Q: What is the target?

A: It is a bacterial cyclic nucleotide-binding domain-containing protein, possibly just one domain of it.

Q: Here is the target sequence: DDKVAFLSAHPIFREIDRDALTQLCQYAKTRKFRKGAVVFSKGDPGDRLLLVMSGTVKIGVSAASGRSTIFNLVAAGALFGEIAFLDGSARTADAVANTACEILTFDKRDFLPFMQSQPVLLMKFIELLCQRLRWV

And here is the starting binder, a nanobody: QVQLVESGGGLVQAGGSLRLSCAASGYKIEDYTNGWYRQAPGKERELVAGIIGFLKRPYYADSVKGRFTISRDNAKNTVYLQMNSLKPEDTAVYYCAAIDIFVGRNFYWGQGTQVTVSS

Here is the predicted structure of the unmutated complex.
């Protein structure tokens, strides 16, 4: 299974037992986006965690006037959408496919109980958040 | 620390080929997503090709798919871009880039190498 192979090698997920990853992948959905397609919009519910399998995604914020102001790039392999997902808030930015993308999505209802059952995954998320905070 | 050095750019006739190299140091390329980006004068930097370090899974911009091939040699810690069937619109400065897969936020960039495709 392409999803299981991807996760079993991924730095965040690779220490999780393969049987557990196989179960997680049954809940995961692969979405394909064309260049320019909206992945999510500012204000949307933060009910999914996203992992780029191929391509790149632009993260930006549009002003009320319609002007875009802040852009970040998310490369293949990277997890994104984690803040709204973890703290229950609405999306704080737009995510738009910068290229044709294949993105693996996990619904919060499936992923959060899985994460709670896997202490190693919880620790990896804490490590991730800490490392991302060092750049603020 | 992390350093990326591009080479292999130059002037080439339309329809020709070039092979770009990116020698990486300060990290193992299998732990990073590595890519090639390009920027023409007056245009935004855009993705050309990328490859996920741990799975050797390449991906391409639509404009180069079928013409360009990204590859790497883990033993030499080097990423390559084979560019075939070059067109004048491929003219740009080409940058090697790397991003740590775990953190997923900070891009490291090379200095760039000029590719010029004449008619």
């Amino acid at each position: 299974d392409d999803k299981v192979a991807f996760l079993s090698a991924h730095p965040i997920f690779r220490e999780i037992d393969r049987d557990a990853l196989t179960q997680l992948c049954q809940y995961a959905k692969t979405r394909k986006f064309r260049k320019g397609a909206v992945v999510f919009s500012k204000g949307d519910p933060g009910d999914r965690l996203l992992l780029v399998m191929s391509g790149t995604v632009k993260i930006g914020v549009s002003a009320a006037s319609g002007r875009s102001t802040i852009f970040n790039l998310v490369a293949a392999g990277a997890l994104f959408g984690e803040i709204a997902f973890l703290d229950g808030s609405a999306r704080t930015a737009d995510a738009v496919a910068n290229t044709a993308c294949e993105i693996l999505t996990f619904d919060k209802r499936d992923f959060l109980p899985f994460m709670q059952s896997q202490p190693v995954l919880l620790m990896k998320f804490i490590e991730l958040l800490c490392q991302r905070l060092r750049w603020v | 620390q992390v350093q990326l050095v591009e080479s292999g750019g130059g002037l080439v006739q339309a329809g020709g080929s070039l092979r770009l190299s990116c020698a990486a140091s300060g990290y193992k390329i299998e732990d990073y997503t590595n890519g090639w980006y390009r920027q023409a004068p007056g245009k935004e930097r855009e993705l050309v090709a990328g490859i996920i370090g741990f799975l050797k899974r390449p991906y391409y911009a639509d404009s180069v798919k079928g013409r360009f091939t990204i590859s790497r040699d883990n033993a030499k810690n080097t990423v390559y871009l084979q560019m075939n069937s070059l067109k004048p619109e491929d003219t740009a400065v080409y940058y090697c880039a790397a991003i740590d897969i775990f953190v997923g936020r900070n891009f490291y960039w090379g200095q760039g190498t000029q590719v010029t495709v004449s008619s």

Where do they meet?

A: The site centres on target residues N72 to L79, flanked by F6 to I12 and by a helix bearing Q131, R132 and W135. Numbering runs sequentially along each chain, with no antibody scheme. All structures and binding effects here are computed, not measured.

Q: The first mutant changes the binder's T to I at position 33, Y to W at 59 and V to G at 103. T33 hydrogen-bonds to the target's A76 backbone, Y59 covers S54, G55 and A76, and V103 meets Q131 and R132. How does affinity change?

A: It is predicted to fall sharply. No reliable pose emerges, so contacts cannot explain why.

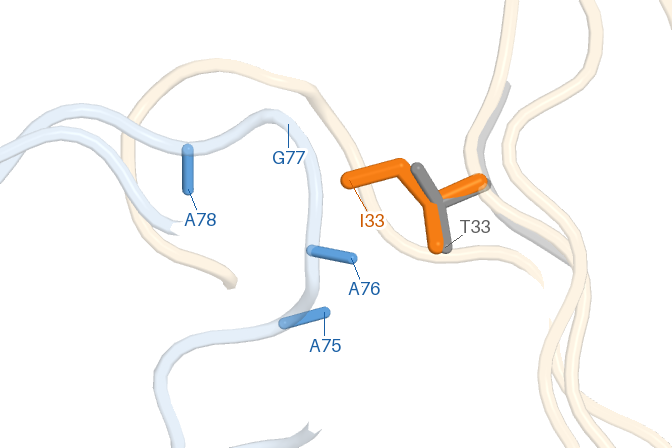
T to I at 33, overlaid on the earlier pose, with the old side chain gray, the new orange and target A75 to A78 blue. Here and below, any dashes link polar atoms that lie close in one sampled model; the text goes by what most predictions agree on, which may be fewer bonds.

Q: How does F to L at position 54 with R to Y at 105 stack up? F54 lies against target F6, A9, H10 and P11; R105 pairs with E82 near R132.

A: Far behind in predicted binding, with no dependable pose. The start remains the incumbent, the best design so far.

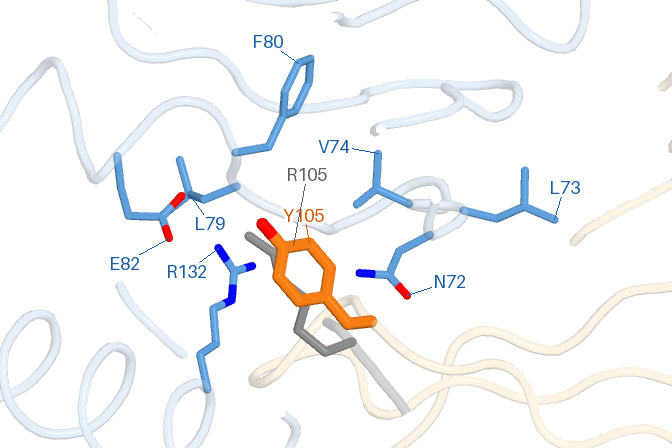
R to Y at 105, near target E82 and R132.

Q: Is binding weaker after F to A at position 54, I to V at 101 and R to G at 105? I101 touches target H10, P11 and G77.

A: Yes, much weaker in the prediction. The placement is uncertain, and no single substitution can be blamed.

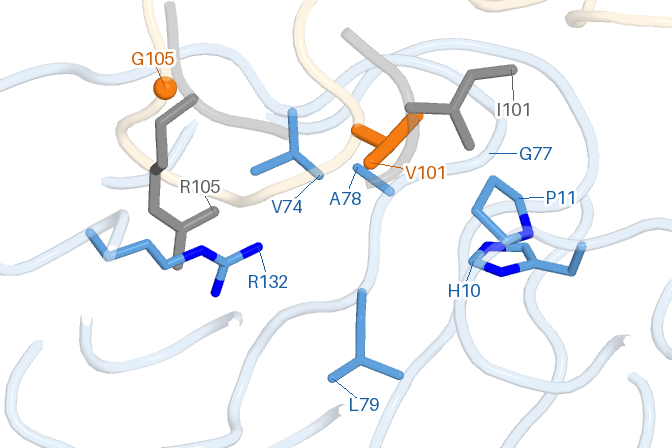
I to V at 101 and R to G at 105, overlaid near target P11 and R132.

Q: What about G to P at position 104 and N to K at 106? G104 grazes target A78 and R132; N106 rests on W135.

A: Predicted affinity rises, making this the incumbent. P104 packs against N72 and R132, K106 keeps W135, and the backbone hydrogen bond to R132 passes from binder V103 to F102. Proline may stiffen the CDR3 loop usefully, though either substitution could be responsible.

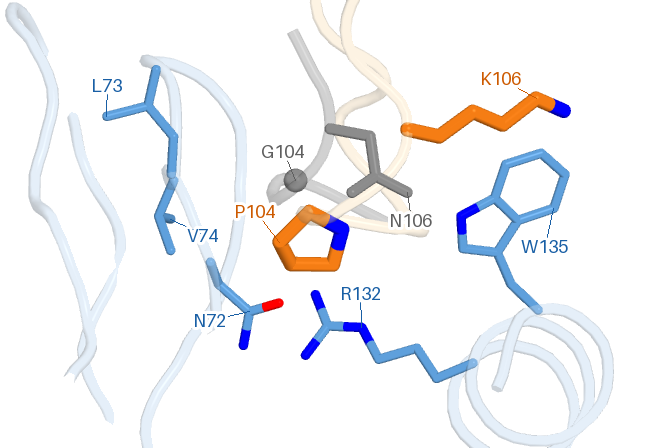
G to P at 104 and N to K at 106, overlaid near target N72, R132 and W135.

Q: How does F to W at position 54 with K to Y at 106 compare? F54 now also reaches target G77, and K106 lies on W135.

A: Far behind the incumbent, as modelled. Tryptophan may be too bulky, but there is no trustworthy pose to check.

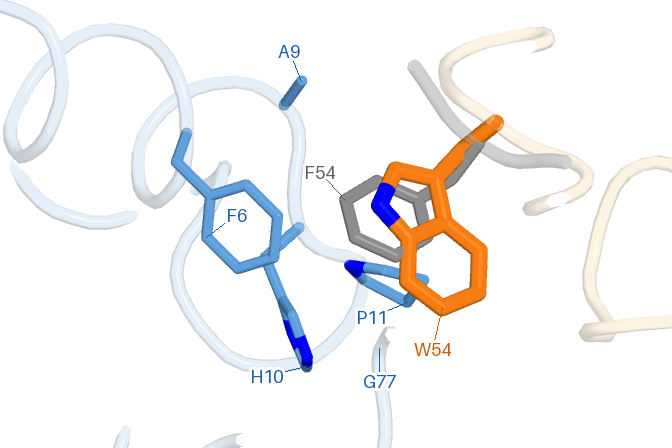
F to W at 54, near target F6, H10 and P11.

Q: Does the hold loosen with V to F at position 103 and P to N at 104? V103 touches target Q131 and W135, and P104 touches N72 and R132.

A: Yes, it is expected to. F103 keeps only Q131, while N104 trades packing for a backbone hydrogen bond to N72. Reduced contact with the helix may be the cost.

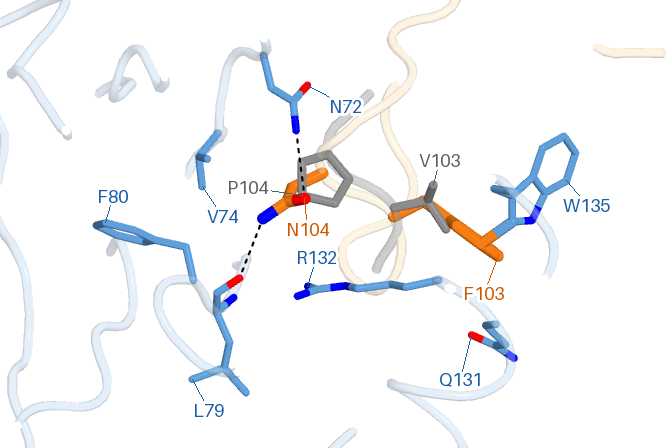
V to F at 103 and P to N at 104, near target N72 and Q131.

Q: What follows from F to V at position 54, I to T at 99 and I to L at 101? F54 covers the target's F6 patch, I99 meets A75, and I101 meets P11, G77 and A78.

A: Computed affinity drops steeply, without a settled pose. Disturbing several hydrophobic contacts together may be too much.

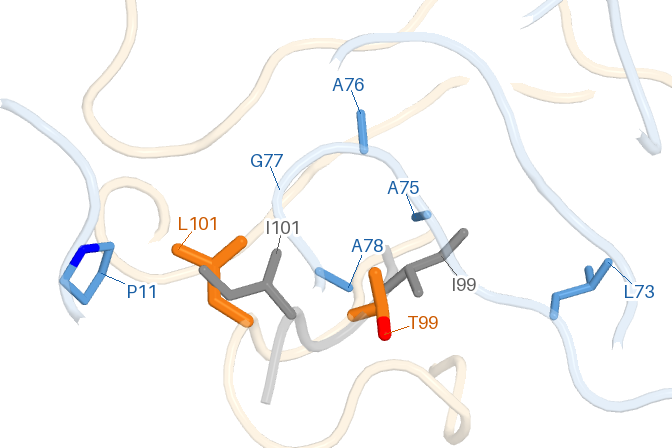
I to T at 99 and I to L at 101, near target P11 and A75.

Q: Where does Y to L at position 59, F to W at 102 and R to Y at 105 stand? Y59 covers target S54, G55 and A76, F102 packs against P11, I12, L128 and Q131, and R105 now only brushes N72 and W135.

A: Far behind on predicted binding. The pose is too uncertain to reveal a cause.

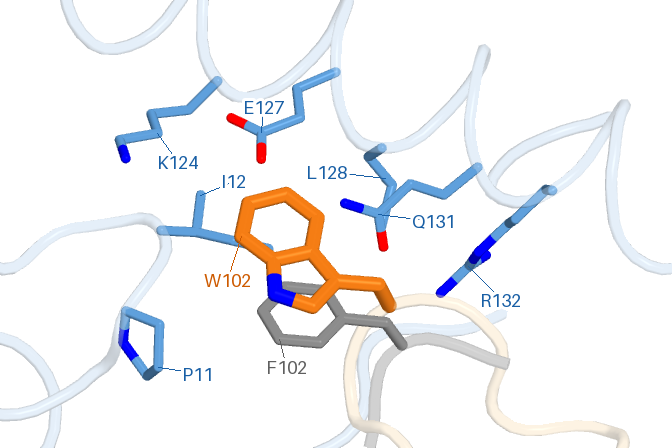
F to W at 102, near target P11, I12 and L128.

Q: Is the target held less tightly after R to G at position 57 and Y to F at 108? R57 forms a salt bridge with target D2 and touches F6; Y108 skims W135.

A: Yes, far less tightly, by prediction. Neither new residue keeps a steady contact. Losing the salt bridge is the likelier cause, since Y108 had little contact to lose.

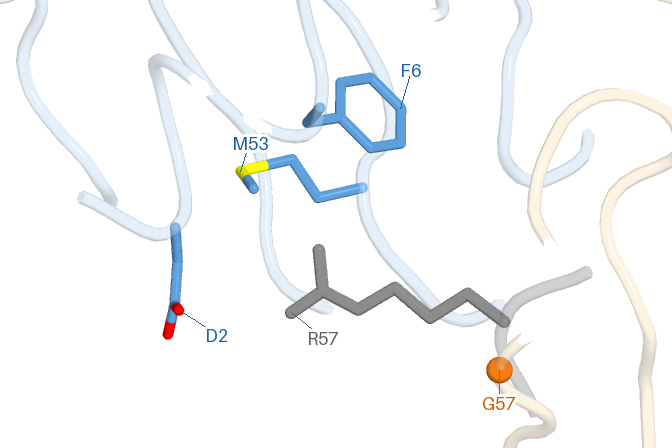
R to G at 57, near target D2 and F6.

Q: How does affinity respond to K to G at position 56, R to G at 105 and F to Y at 107? K56 has no stable contact, R105 only glancing ones, and F107 rests on target L73.

A: It is predicted to rise, and all three substitutions join the incumbent. Y107 touches both N72 and L73, while the glycines contribute little contact. Broader packing or less positive charge near target R132 might help, but their effects are not separated.

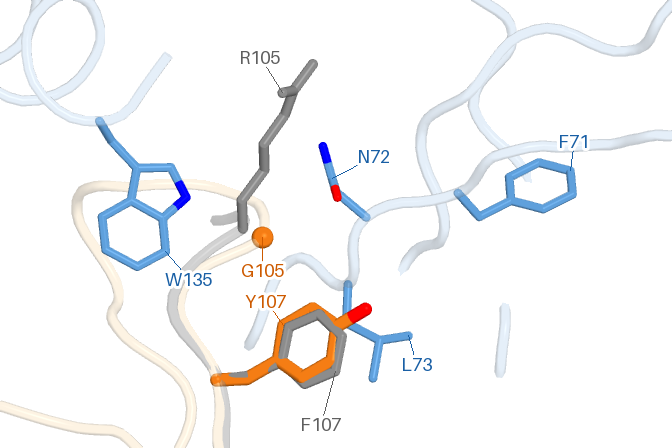
R to G at 105 and F to Y at 107, near target N72, L73 and W135.

Q: How does F to A at position 54 with L to V at 55 fare? Both old residues touch target F6, with F54 extending to A9, H10, P11 and G77.

A: It trails the incumbent in modelled binding. A54 merely grazes A9 and R14. V55 reaches F6, A9 and H10, but apparently cannot replace the aromatic ring.

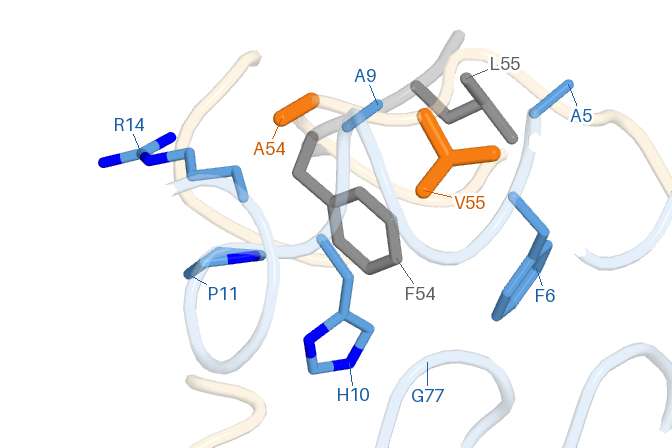
F to A at 54 and L to V at 55, near target F6, A9 and H10.

Q: Does binding weaken with F to I at position 54, L to F at 55 and I to L at 101? The old residues cover the target around F6, P11 and G77.

A: Yes, greatly, in the prediction, and no convincing pose appears. All remain hydrophobic, which suggests that shape matters too.

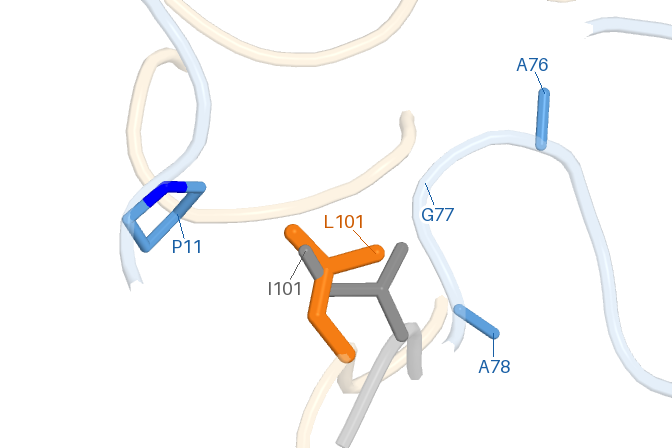
I to L at 101, near target P11, G77 and A78.

Q: What do K to T at position 28, L to V at 55 and I to V at 101 do? K28 has no lasting contact, L55 touches target F6, and I101 touches P11, G77 and A78.

A: Expected affinity stays about the same, so the incumbent stands. T28 remains uninvolved and the valines keep those contacts, suggesting that slightly smaller side chains suffice.

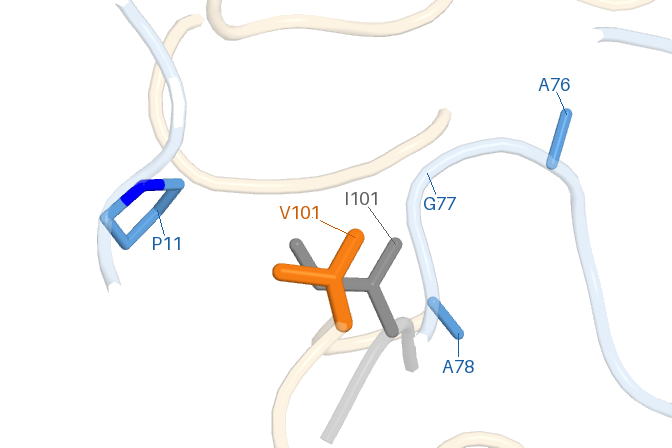
I to V at 101, near target P11, G77 and A78.

Q: How does F to W at position 54, Y to I at 59 and Y to F at 107 compare? These sit on the target's F6 patch, on S54, G55 and A76, and on N72 and L73, respectively.

A: Far behind on computed binding, with no reliable placement. Tryptophan at 54 is again suspect, though again not isolated.

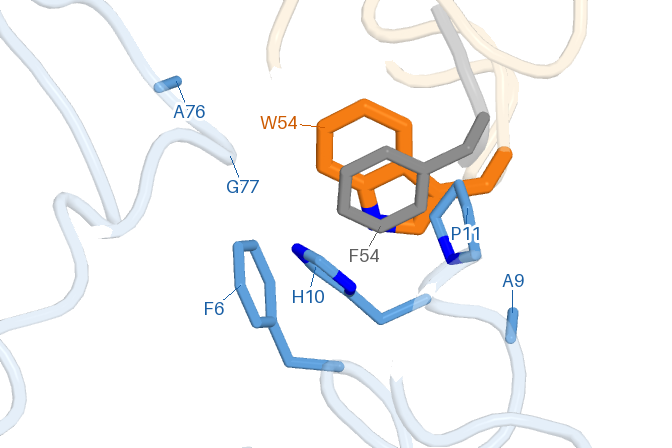
F to W at 54, near target F6, P11 and G77.

Q: At those same contacts, is binding looser with F to Y at position 54, Y to F at 59 and Y to E at 107?

A: No, it is predicted to be about as tight, and the incumbent stays. Y54 hydrogen-bonds to the target's F6 backbone, F59 keeps the tyrosine's contacts, and E107 retains only L73. Similar rings at 54 and 59 probably preserve the fit.

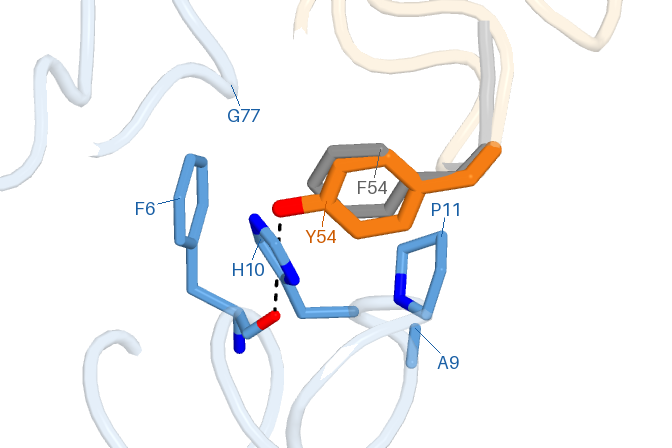
F to Y at 54, near target F6, A9 and H10.

Q: What happens with T to V at position 33 and R to T at 57? T33 touches target A75 and hydrogen-bonds to the A76 backbone; R57 pairs with D2.

A: Predicted affinity falls sharply. V33 still touches A75 but lacks the hydroxyl for that bond, and T57 makes no steady contact. Either polar loss could be responsible.

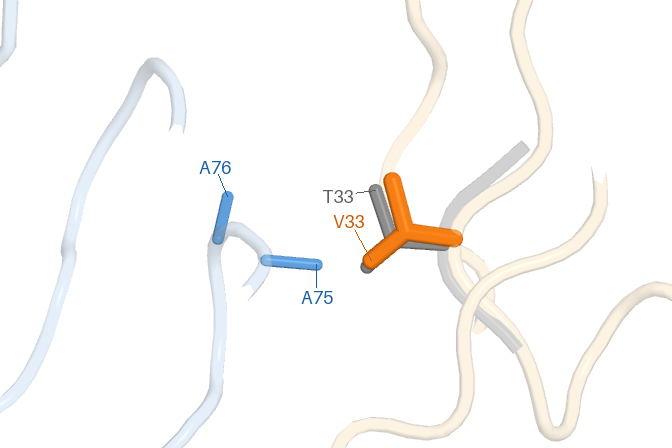
T to V at 33, near target A75 and A76.

Q: How do L to V at position 55 and I to V at 101 stack up by themselves? L55 meets target F6, and I101 meets P11, G77 and A78.

A: Roughly level in modelled binding, so neither is carried forward. Both valines preserve those contacts, which probably explains the tie.

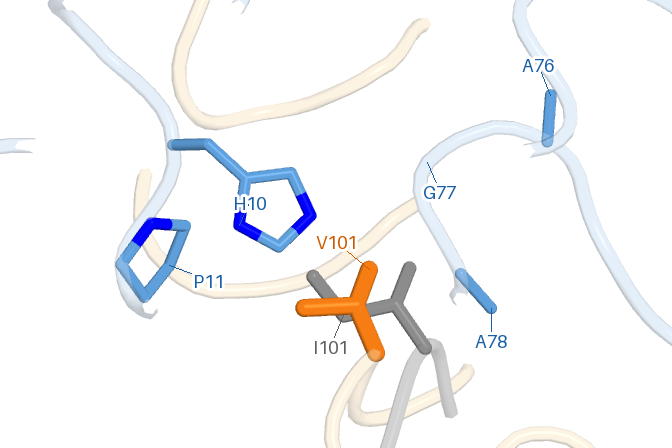
I to V at 101, near target H10, P11 and G77.

Q: Is the grip weaker after F to H at position 54, I to P at 101 and F to Y at 102? All three old residues gather around target P11.

A: Yes, it is predicted to be much weaker. Added polarity or a distorted loop could be responsible, but the pose is too uncertain to tell.

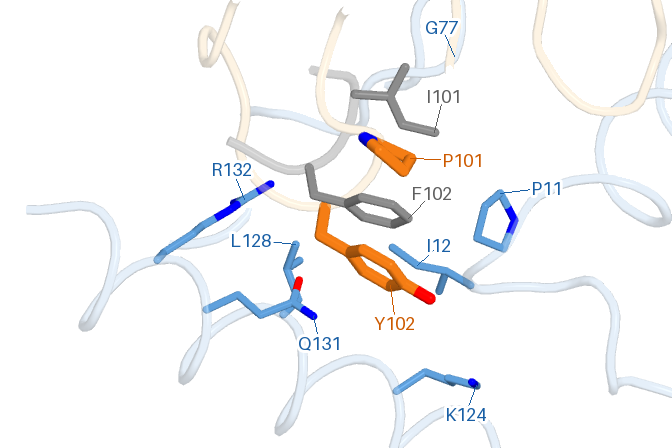
I to P at 101 and F to Y at 102, near target P11, I12 and L128.

Q: Which design comes out best overall?

A: The incumbent carrying G to P at position 104 and N to K at 106, followed by K to G at 56, R to G at 105 and F to Y at 107. Its predicted binding is far better than the start's, with a confidently modelled interface.

Its sequence is: QVQLVESGGGLVQAGGSLRLSCAASGYKIEDYTNGWYRQAPGKERELVAGIIGFLGRPYYADSVKGRFTISRDNAKNTVYLQMNSLKPEDTAVYYCAAIDIFVPGKYYWGQGTQVTVSS

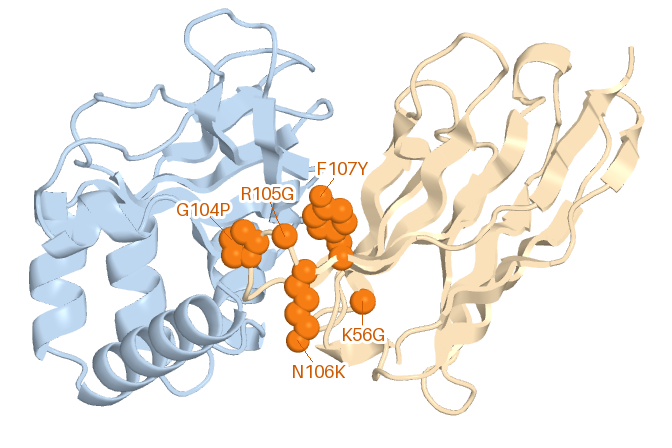
The final complex, with the target pale blue, the binder pale orange and the changed side chains as orange spheres.

Q: What does this target want from a binder?

A: The predictions favor closely fitted hydrophobic cover around target F6, P11 and A76. On the binder, that means phenylalanine or tyrosine at 54 and 59, phenylalanine at 102, and aliphatic side chains at 52, 55, 99 and 101, with valine sufficient at 55 and 101. They also favor keeping the polar anchors, T33 to the target's A76 backbone and R57 to its D2. Binder V103, P104, G105, K106 and Y107 together suit the target's helix and the strand at N72 and L73, though 107 appears tolerant.

The changes to avoid are those that remove the anchors, swap the six-membered rings at 54 and 59 for other shapes, or give up packing at 103 and 104. These cautions are inferences, because every mutant combines substitutions.